# Mutating a minibinder against a DUF4365 protein

The target is a DUF4365 domain-containing protein from Myxococcota.

Target sequence: MLTDNDIKEELSLAYVRAVASVAGYAVEETRRDRDSIDLNIVGRGPIGGGAVHSPVLGVQLKATVLAQNKASKKLPRTDPQSNDSFSFSLKHKNYIDLTASITLIPRILVVYVMPENRDEWVTCSDDSLILRHTAYWCSLRGLPVPNTTTRKQVRISRQQTFNASTIAMLLSKISREEPLSP

Starting minibinder sequence: DFAAAALELLRVFRSDPDLKYAHVPFEDDDGNTIVLSLHRDPKDPTLFRVEVRVFPPDDDDDQ

Predicted starting complex, target first:
Amino acid sequence: MLTDNDIKEELSLAYVRAVASVAGYAVEETRRDRDSIDLNIVGRGPIGGGAVHSPVLGVQLKATVLAQNKASKKLPRTDPQSNDSFSFSLKHKNYIDLTASITLIPRILVVYVMPENRDEWVTCSDDSLILRHTAYWCSLRGLPVPNTTTRKQVRISRQQTFNASTIAMLLSKISREEPLSP
Amino acid sequence: DFAAAALELLRVFRSDPDLKYAHVPFEDDDGNTIVLSLHRDPKDPTLFRVEVRVFPPDDDDDQ
């Protein structure tokens, strides 16, 4: 029987496979360990008019549970846009890898965000399947590595949604050899 | 290769005069993470501080 953490990971992968498929791109799982899945999202042929054909986007995929609008007692949030960012904790090794200045495949962090209530993770009806809620991304490339080996908190903008149009945009930037930061 | 990575870091710094920091990680045969970092001197843009740090492997158990 899958643990709750295993379920969160599988749902995060399902989300990424769905949005990558809609964008027209293959997903290759390259590594899985206890807390993350490493993926490559693979473009085929010329994309974005750039010199790099068949660009590849590296993804470190995480799943997390965040309290929705009711977590902030100081400012009740009925609109997700009014909470501009959230914090996510990375293991030291993952932070080092994501901040590396030189890589063959550019790699970003993608965090799939899920509600506290497990019953809301997946809703099946006669005419739809709903996965809650969405994923966000950031590039950490070039940030300095701290001397400590403790987990590192990173801030992720809620405006950087990870969806089909995001994947297309990022692969186009890679094909043109452009940086991935916003 | 360590030497190749160092030369590539210097090439990146030459192409971006505003760049102040860059690093490349490696993994040795024992699973340690080796981080080669370059810091551009704030007073002399042609001077760099080289830093090599070694971190042990993460504990898979996190316990």

Everything said here about structure and binding comes from computed predictions, not from measurement.

## F2I, E8R and V12M

What do F2I, E8R and V12M in the binder's helix do? Predicted affinity rises above that of the starting design. V12 lay against target I102 alone, while the longer, flexible methionine also reaches target S101. R8 rests on I102 as the glutamate did, and position 2 makes no lasting contact. The extra reach is a plausible cause, though it is not tested alone. All three mutations carry forward.

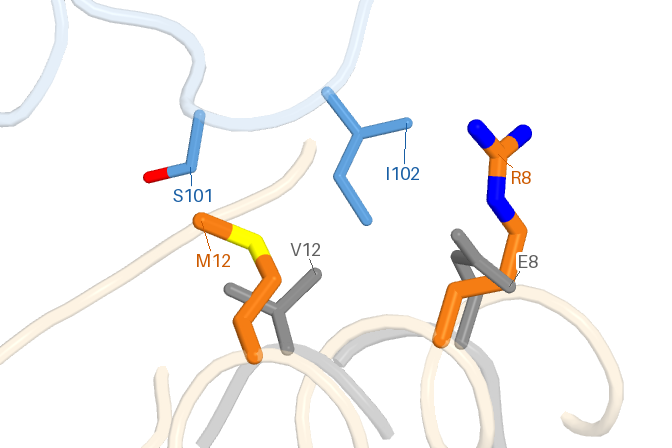
V12M and E8R beside target S101 and I102, with old side chains gray, new ones orange and target residues blue. These views use one predicted model apiece and draw its polar contacts as dashes; the discussion ignores those that don't recur across predictions.

## A5V, A22L, R53L and D58E

How does the new design take A5V, A22L, R53L and D58E? Its predicted affinity falls, and the mutations are dropped. R53, on the binder's third strand, hydrogen-bonded to target N147 and the backbone of V145. A leucine side chain can do neither and only leans on N147. Binder M12 also loses target S101, and binder H23 its bond to the target I96 backbone. New packing, L22 on target S101 and E58 on target K93, apparently cannot compensate.

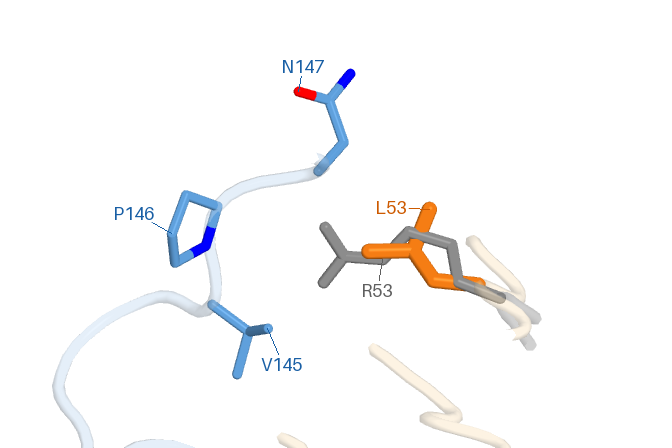
R53L beside target V145, P146 and N147.

## L9E, V24I and D60I

What about L9E, V24I and D60I? Predicted affinity is far lower, with no reliable placement of the binder. L9 in the helix and V24 on the first strand both lay against target I102, while D60 in the tail formed salt bridges with target K91 and R151. A charge beside a hydrophobic side chain is probably costly, and isoleucine cannot replace those salt bridges.

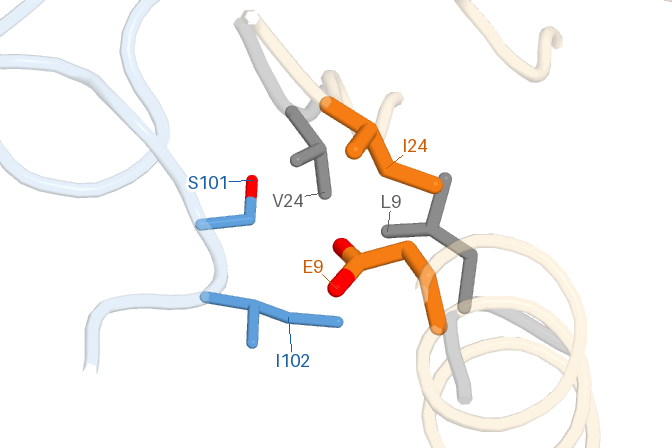
L9E and V24I laid onto the earlier design's pose, near target S101 and I102.

## E51L, D60H and D61A

Where do E51L, D60H and D61A leave the binder? It scores below the best design so far. The tail gives up the salt bridges from D60 to target K91 and R151 and from D61 to target R34, and position 51 stops grazing target N147. None of the replacements makes a stable contact, which suggests that an acidic tail suits these basic residues.

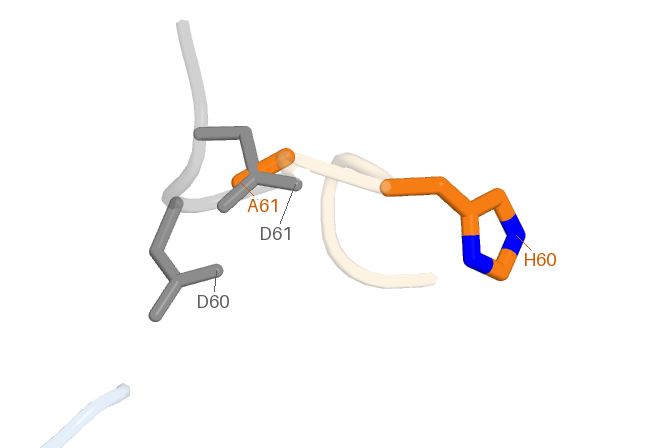
D60H and D61A, with the old binder laid onto the new pose.

## L9F, H23Y and V35F

What happens with three aromatic replacements, L9F, H23Y and V35F? Predicted affinity falls steeply, and no convincing complex forms. Binder H23 nestled among target T99, A100 and V145, hydrogen-bonding to T99 and the backbones of I96 and A100. Tyrosine is probably too long to repeat that geometry. The phenylalanines may also crowd target I102 and I96, where L9 and V35 sat.

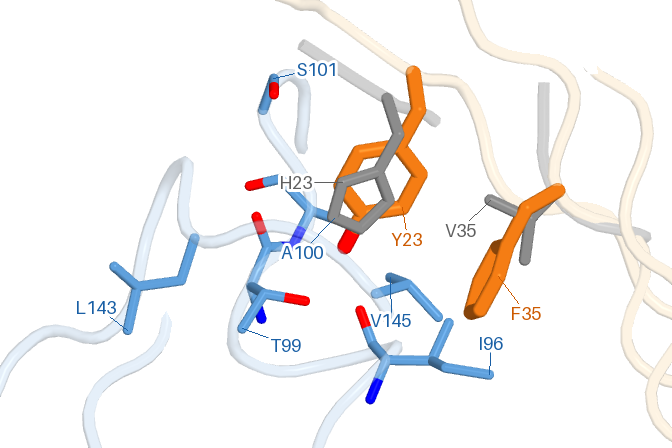
H23Y and V35F laid onto the earlier design's pose, among target I96, T99, A100 and V145.

## A5H, Y21R and F55L

Which way do A5H, Y21R and F55L move predicted affinity? Far down, leaving the binder's position uncertain. Binder F55 spanned target H92, I96, V145, N147 and T149, while Y21 lay along target L143 and P144 and bonded to the V145 backbone. A5 only brushed target I102. Losing both broad rings seems the likeliest cause, but their shares cannot be separated.

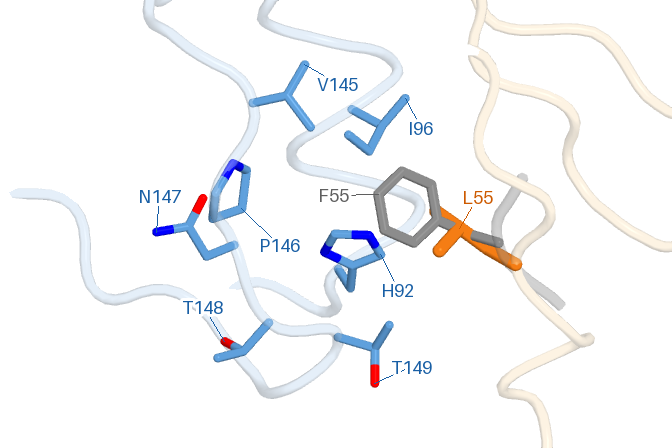
F55L among target H92, I96, V145, N147 and T149.

## P25F, F55E and D60Y

And if the mutations are P25F, F55E and D60Y? The design scores far below the best so far, without a dependable binding mode. Glutamate brings a charge where F55 covered the hydrophobic target residues I96 and V145. Phenylalanine may not fit where the compact P25 met target I96 and A100, and tyrosine lacks the charge for D60's salt bridges.

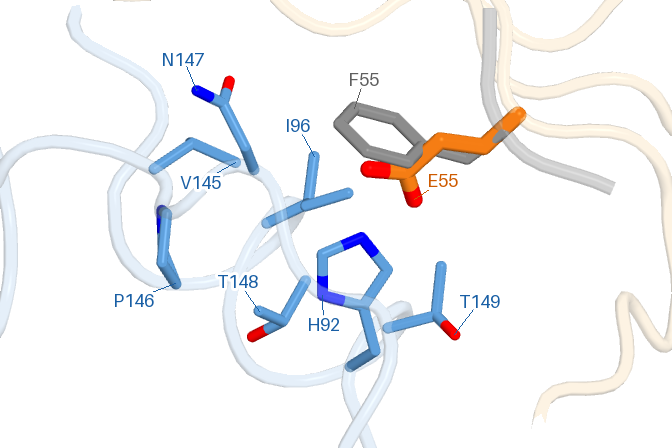
F55E laid onto the earlier design's pose, near target H92, I96, V145 and N147.

## L9D, Y21F and V24L

How do L9D, Y21F and V24L fare? Predicted affinity is much lower, and the complex cannot be modelled with confidence. Y21F keeps the ring but removes the hydroxyl that can bond to the target V145 backbone. L9D, like L9E, sets an acid beside target I102, and V24L reshapes another partner of that residue. The hydroxyl's own worth therefore remains unknown.

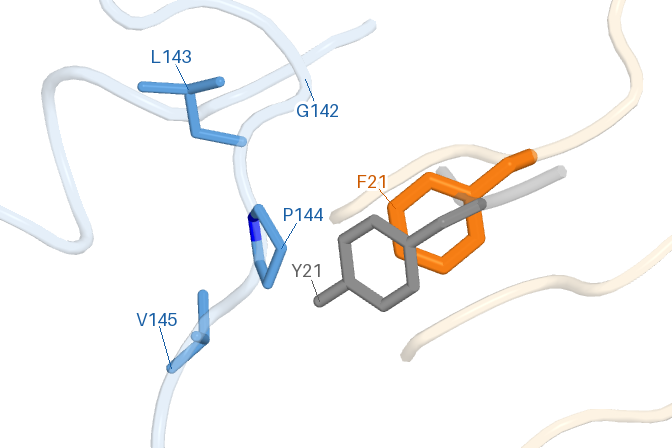
Y21F beside target G142, L143, P144 and V145.

## L7R, R8A, E27S and L47R

What comes of L7R, R8A, E27S and L47R? Predicted affinity is higher, and all four carry forward. The contacts explain little: A8 only grazes target I102, where R8 had rested, S27 just reaches target K93, and positions 7 and 47 stay off the interface. A long side chain at position 8 appears dispensable.

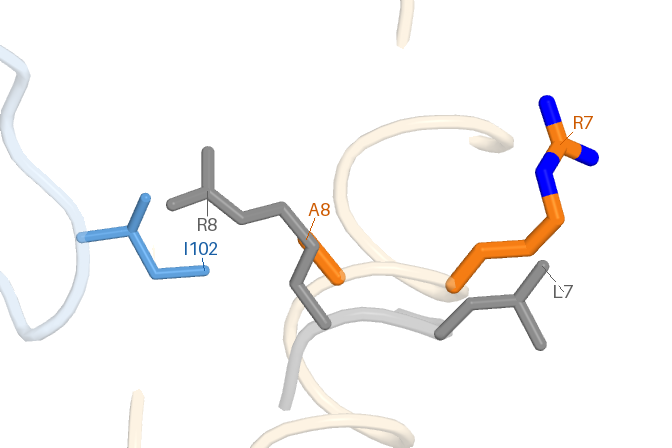
R8A and L7R, with target I102.

## R53A, F55L and D58N

What is the effect of R53A, F55L and D58N? Predicted affinity falls sharply, and no trustworthy arrangement emerges. Alanine cannot make R53's hydrogen bonds to target V145 and N147, and leucine offers less surface than F55, so the third strand probably loses much of its hold. D58N also neutralizes a residue that bonded to the backbones of target H92 and K93.

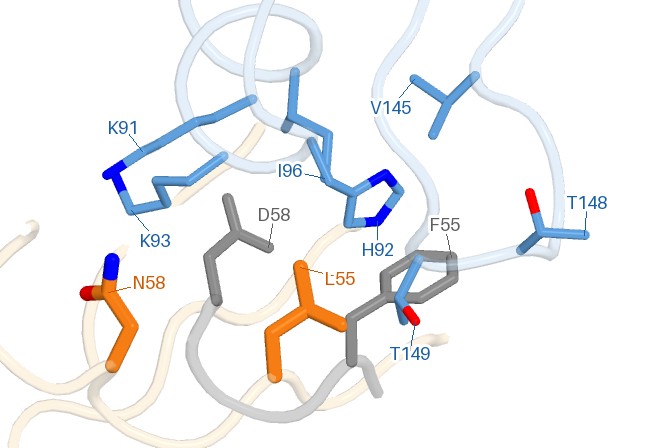
F55L and D58N near target K91, H92, K93, I96 and V145.

## E51L, D58E and D60G

How do E51L, D58E and D60G compare with the best design so far? Predicted affinity is about the same, and they are not kept. E58 packs less than the aspartate but retains the hydrogen bonds to the target H92 and K93 backbones. In this background D60 only skimmed target R34 and K91, as E51 did target N147, so there was probably little to lose.

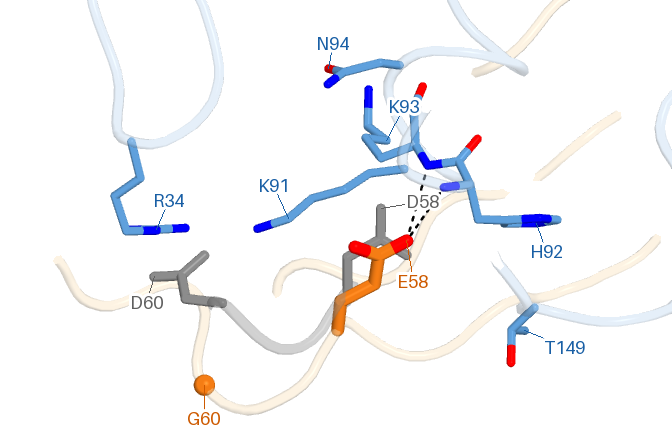
D58E and D60G near target R34, K91, H92 and K93.

## H23Y, R53S and D59Y

What follows from H23Y, R53S and D59Y? The design scores far lower, with no credible fit to the target. Serine is probably too short to reach target V145 and N147 as R53 did, while D59 had only a glancing contact with target K91. Both designs containing H23Y fall this far, consistent with a tight site around target T99, although neither isolates the mutation.

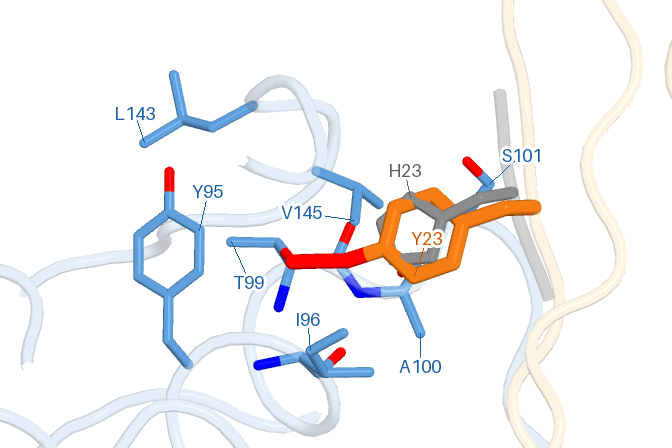
H23Y among target I96, T99, A100, S101 and V145.

## F26L, L36V and F48V

What does a smaller side chain on each strand do, through F26L, L36V and F48V? Predicted affinity rises, and all three are kept. None of these positions holds a contact with the target before or after, so the interface gives no direct explanation. Perhaps the smaller hydrophobic residues change how the binder's own sheet settles.

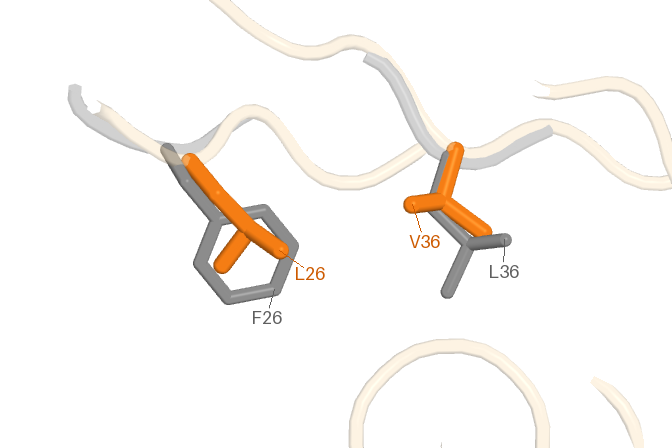
F26L and L36V within the binder.

## I2F, M12V and L26F

What if I2F, M12V and L26F restore three starting residues? Predicted affinity is lower. V12 still meets target I102 but lacks methionine's contact with target S101, while positions 2 and 26 remain off the interface. This fits a benefit from methionine's reach, although the other reversals could act through the fold.

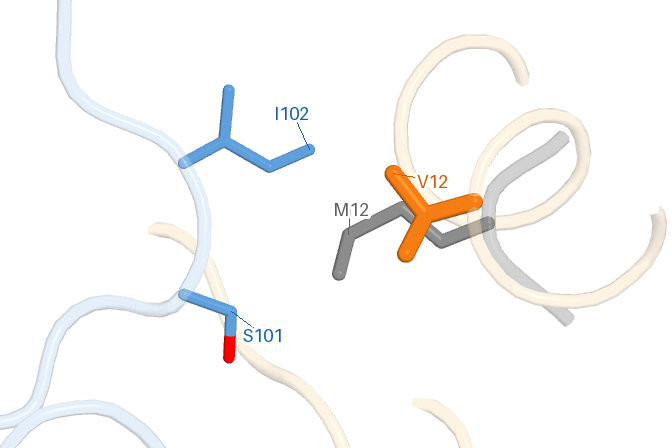
M12V beside target S101 and I102.

## M12Q, F55T and Q63W

How does the binder respond to M12Q, F55T and Q63W? Predicted affinity falls a long way, and its placement becomes unreliable. Threonine is unlikely to cover the surface that F55 spanned between target I96 and V145. Glutamine resembles methionine in length but brings a polar amide to target I102. Q63 bonded to target R34 through its own backbone, so the tryptophan's part is hard to judge.

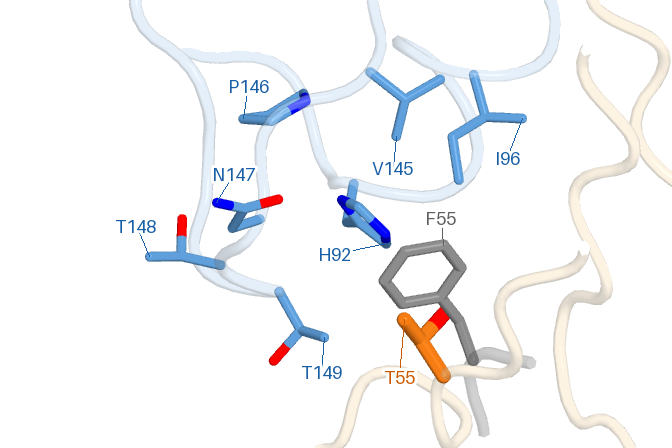
F55T among target H92, I96, V145, N147 and T149.

## Y21I, A22E, R53Q and D60S

Where does a design with Y21I, A22E, R53Q and D60S land? It scores far below the best so far and yields no well-defined complex. Binder Y21 and R53 both hydrogen-bonded to the target V145 backbone, and changing them together may release that loop. A22E also adds a charge near target S101, and serine cannot keep the salt bridge that D60 makes to target R151 in this background.

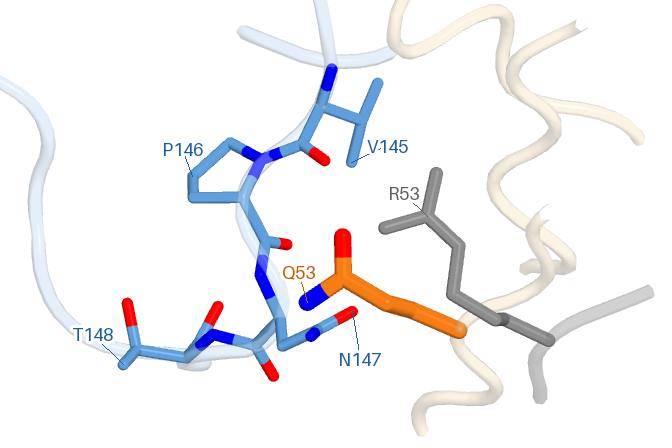
R53Q laid onto the earlier design's pose, beside target V145, P146, N147 and T148.

## P17R, H23N and R53Q

What do P17R, H23N and R53Q bring? Predicted affinity is lower. N23 keeps the hydrogen bonds to target T99 and S101 but loses the one to the I96 backbone, along with the ring's packing. Q53 still bonds to target V145 and N147, yet no longer lies against V145. Position 17 stays clear of the target, while binder F55 loses target T149 and binder D58 its bond to target K93. Smaller polar residues seem able to preserve hydrogen bonds without filling the site.

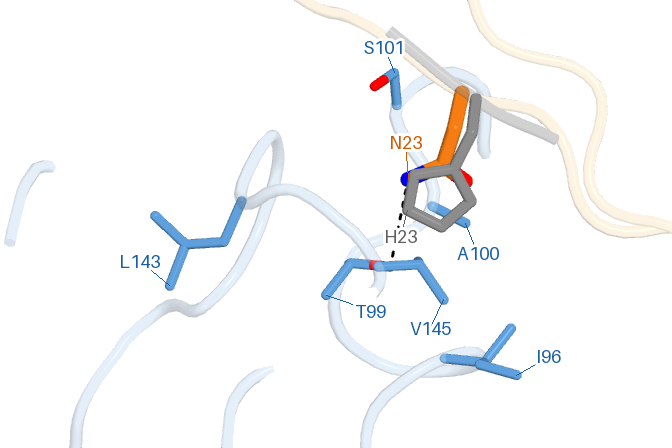
H23N among target I96, T99, A100, S101 and V145.

## M12A, V50L and R53Q

And R53Q in the company of M12A and V50L? Predicted affinity is far lower. A12 loses target S101 and scarcely reaches I102, Q53 retains only its bond to the target V145 backbone, and binder F55 again loses target T149. Position 50 has no stable target contact. The fall exceeds that of the previous R53Q design, hinting at a cost from uncovering I102 or from an effect of V50L on the fold.

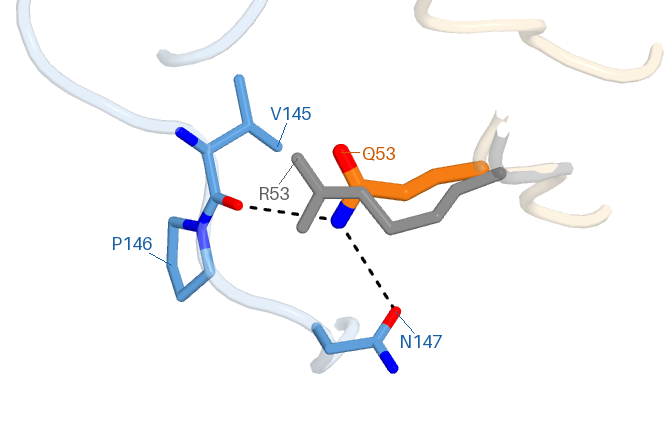
R53Q beside target V145, P146 and N147.

## What the target wants from a binder

The best design overall is the one that gained F26L, L36V and F48V, and relative to the start it also carries F2I, L7R, E8A, V12M, E27S and L47R. Its predicted affinity is far higher than the starting design's, and its interface is modelled with confidence.

Final sequence: DIAAAARALLRMFRSDPDLKYAHVPLSDDDGNTIVVSLHRDPKDPTRVRVEVRVFPPDDDDDQ

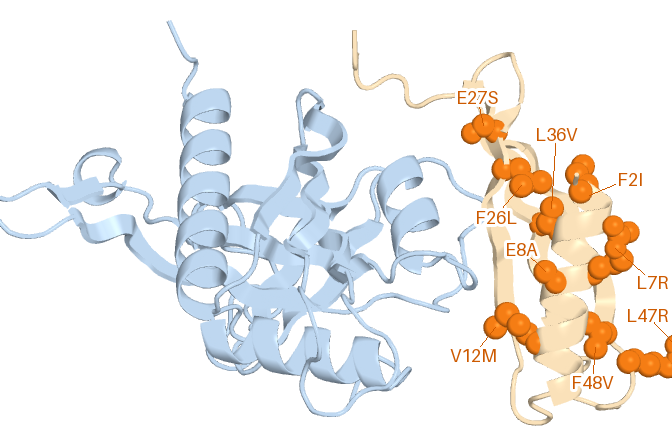
The final complex, with the target pale blue, the binder pale orange and side chains that differ from the start as orange spheres.

The predictions favor hydrophobic cover for target I102, supplied by binder L9, V24 and a methionine at 12 that also reaches target S101. Target I96 is covered by binder P25, T33, V35 and the broad ring of F55. At binder position 23 they favor histidine, which combines close packing with hydrogen bonds while its backbone pairs with target S101. The target loop around V145 suits binder Y21 and R53, each of which both packs and hydrogen-bonds.

An acidic tail near target R34, K91 and R151 appears helpful, though its contacts shift and D60 is not always needed. Mutations away from the interface can also raise predicted affinity.

Because the mutations come in groups, each single-position lesson is an inference. With that caution, the predictions disfavor acids at binder position 9, short or polar residues at 12, tyrosine or asparagine at 23, shorter replacements for R53, and loss of the aromatic rings at 21 and 55.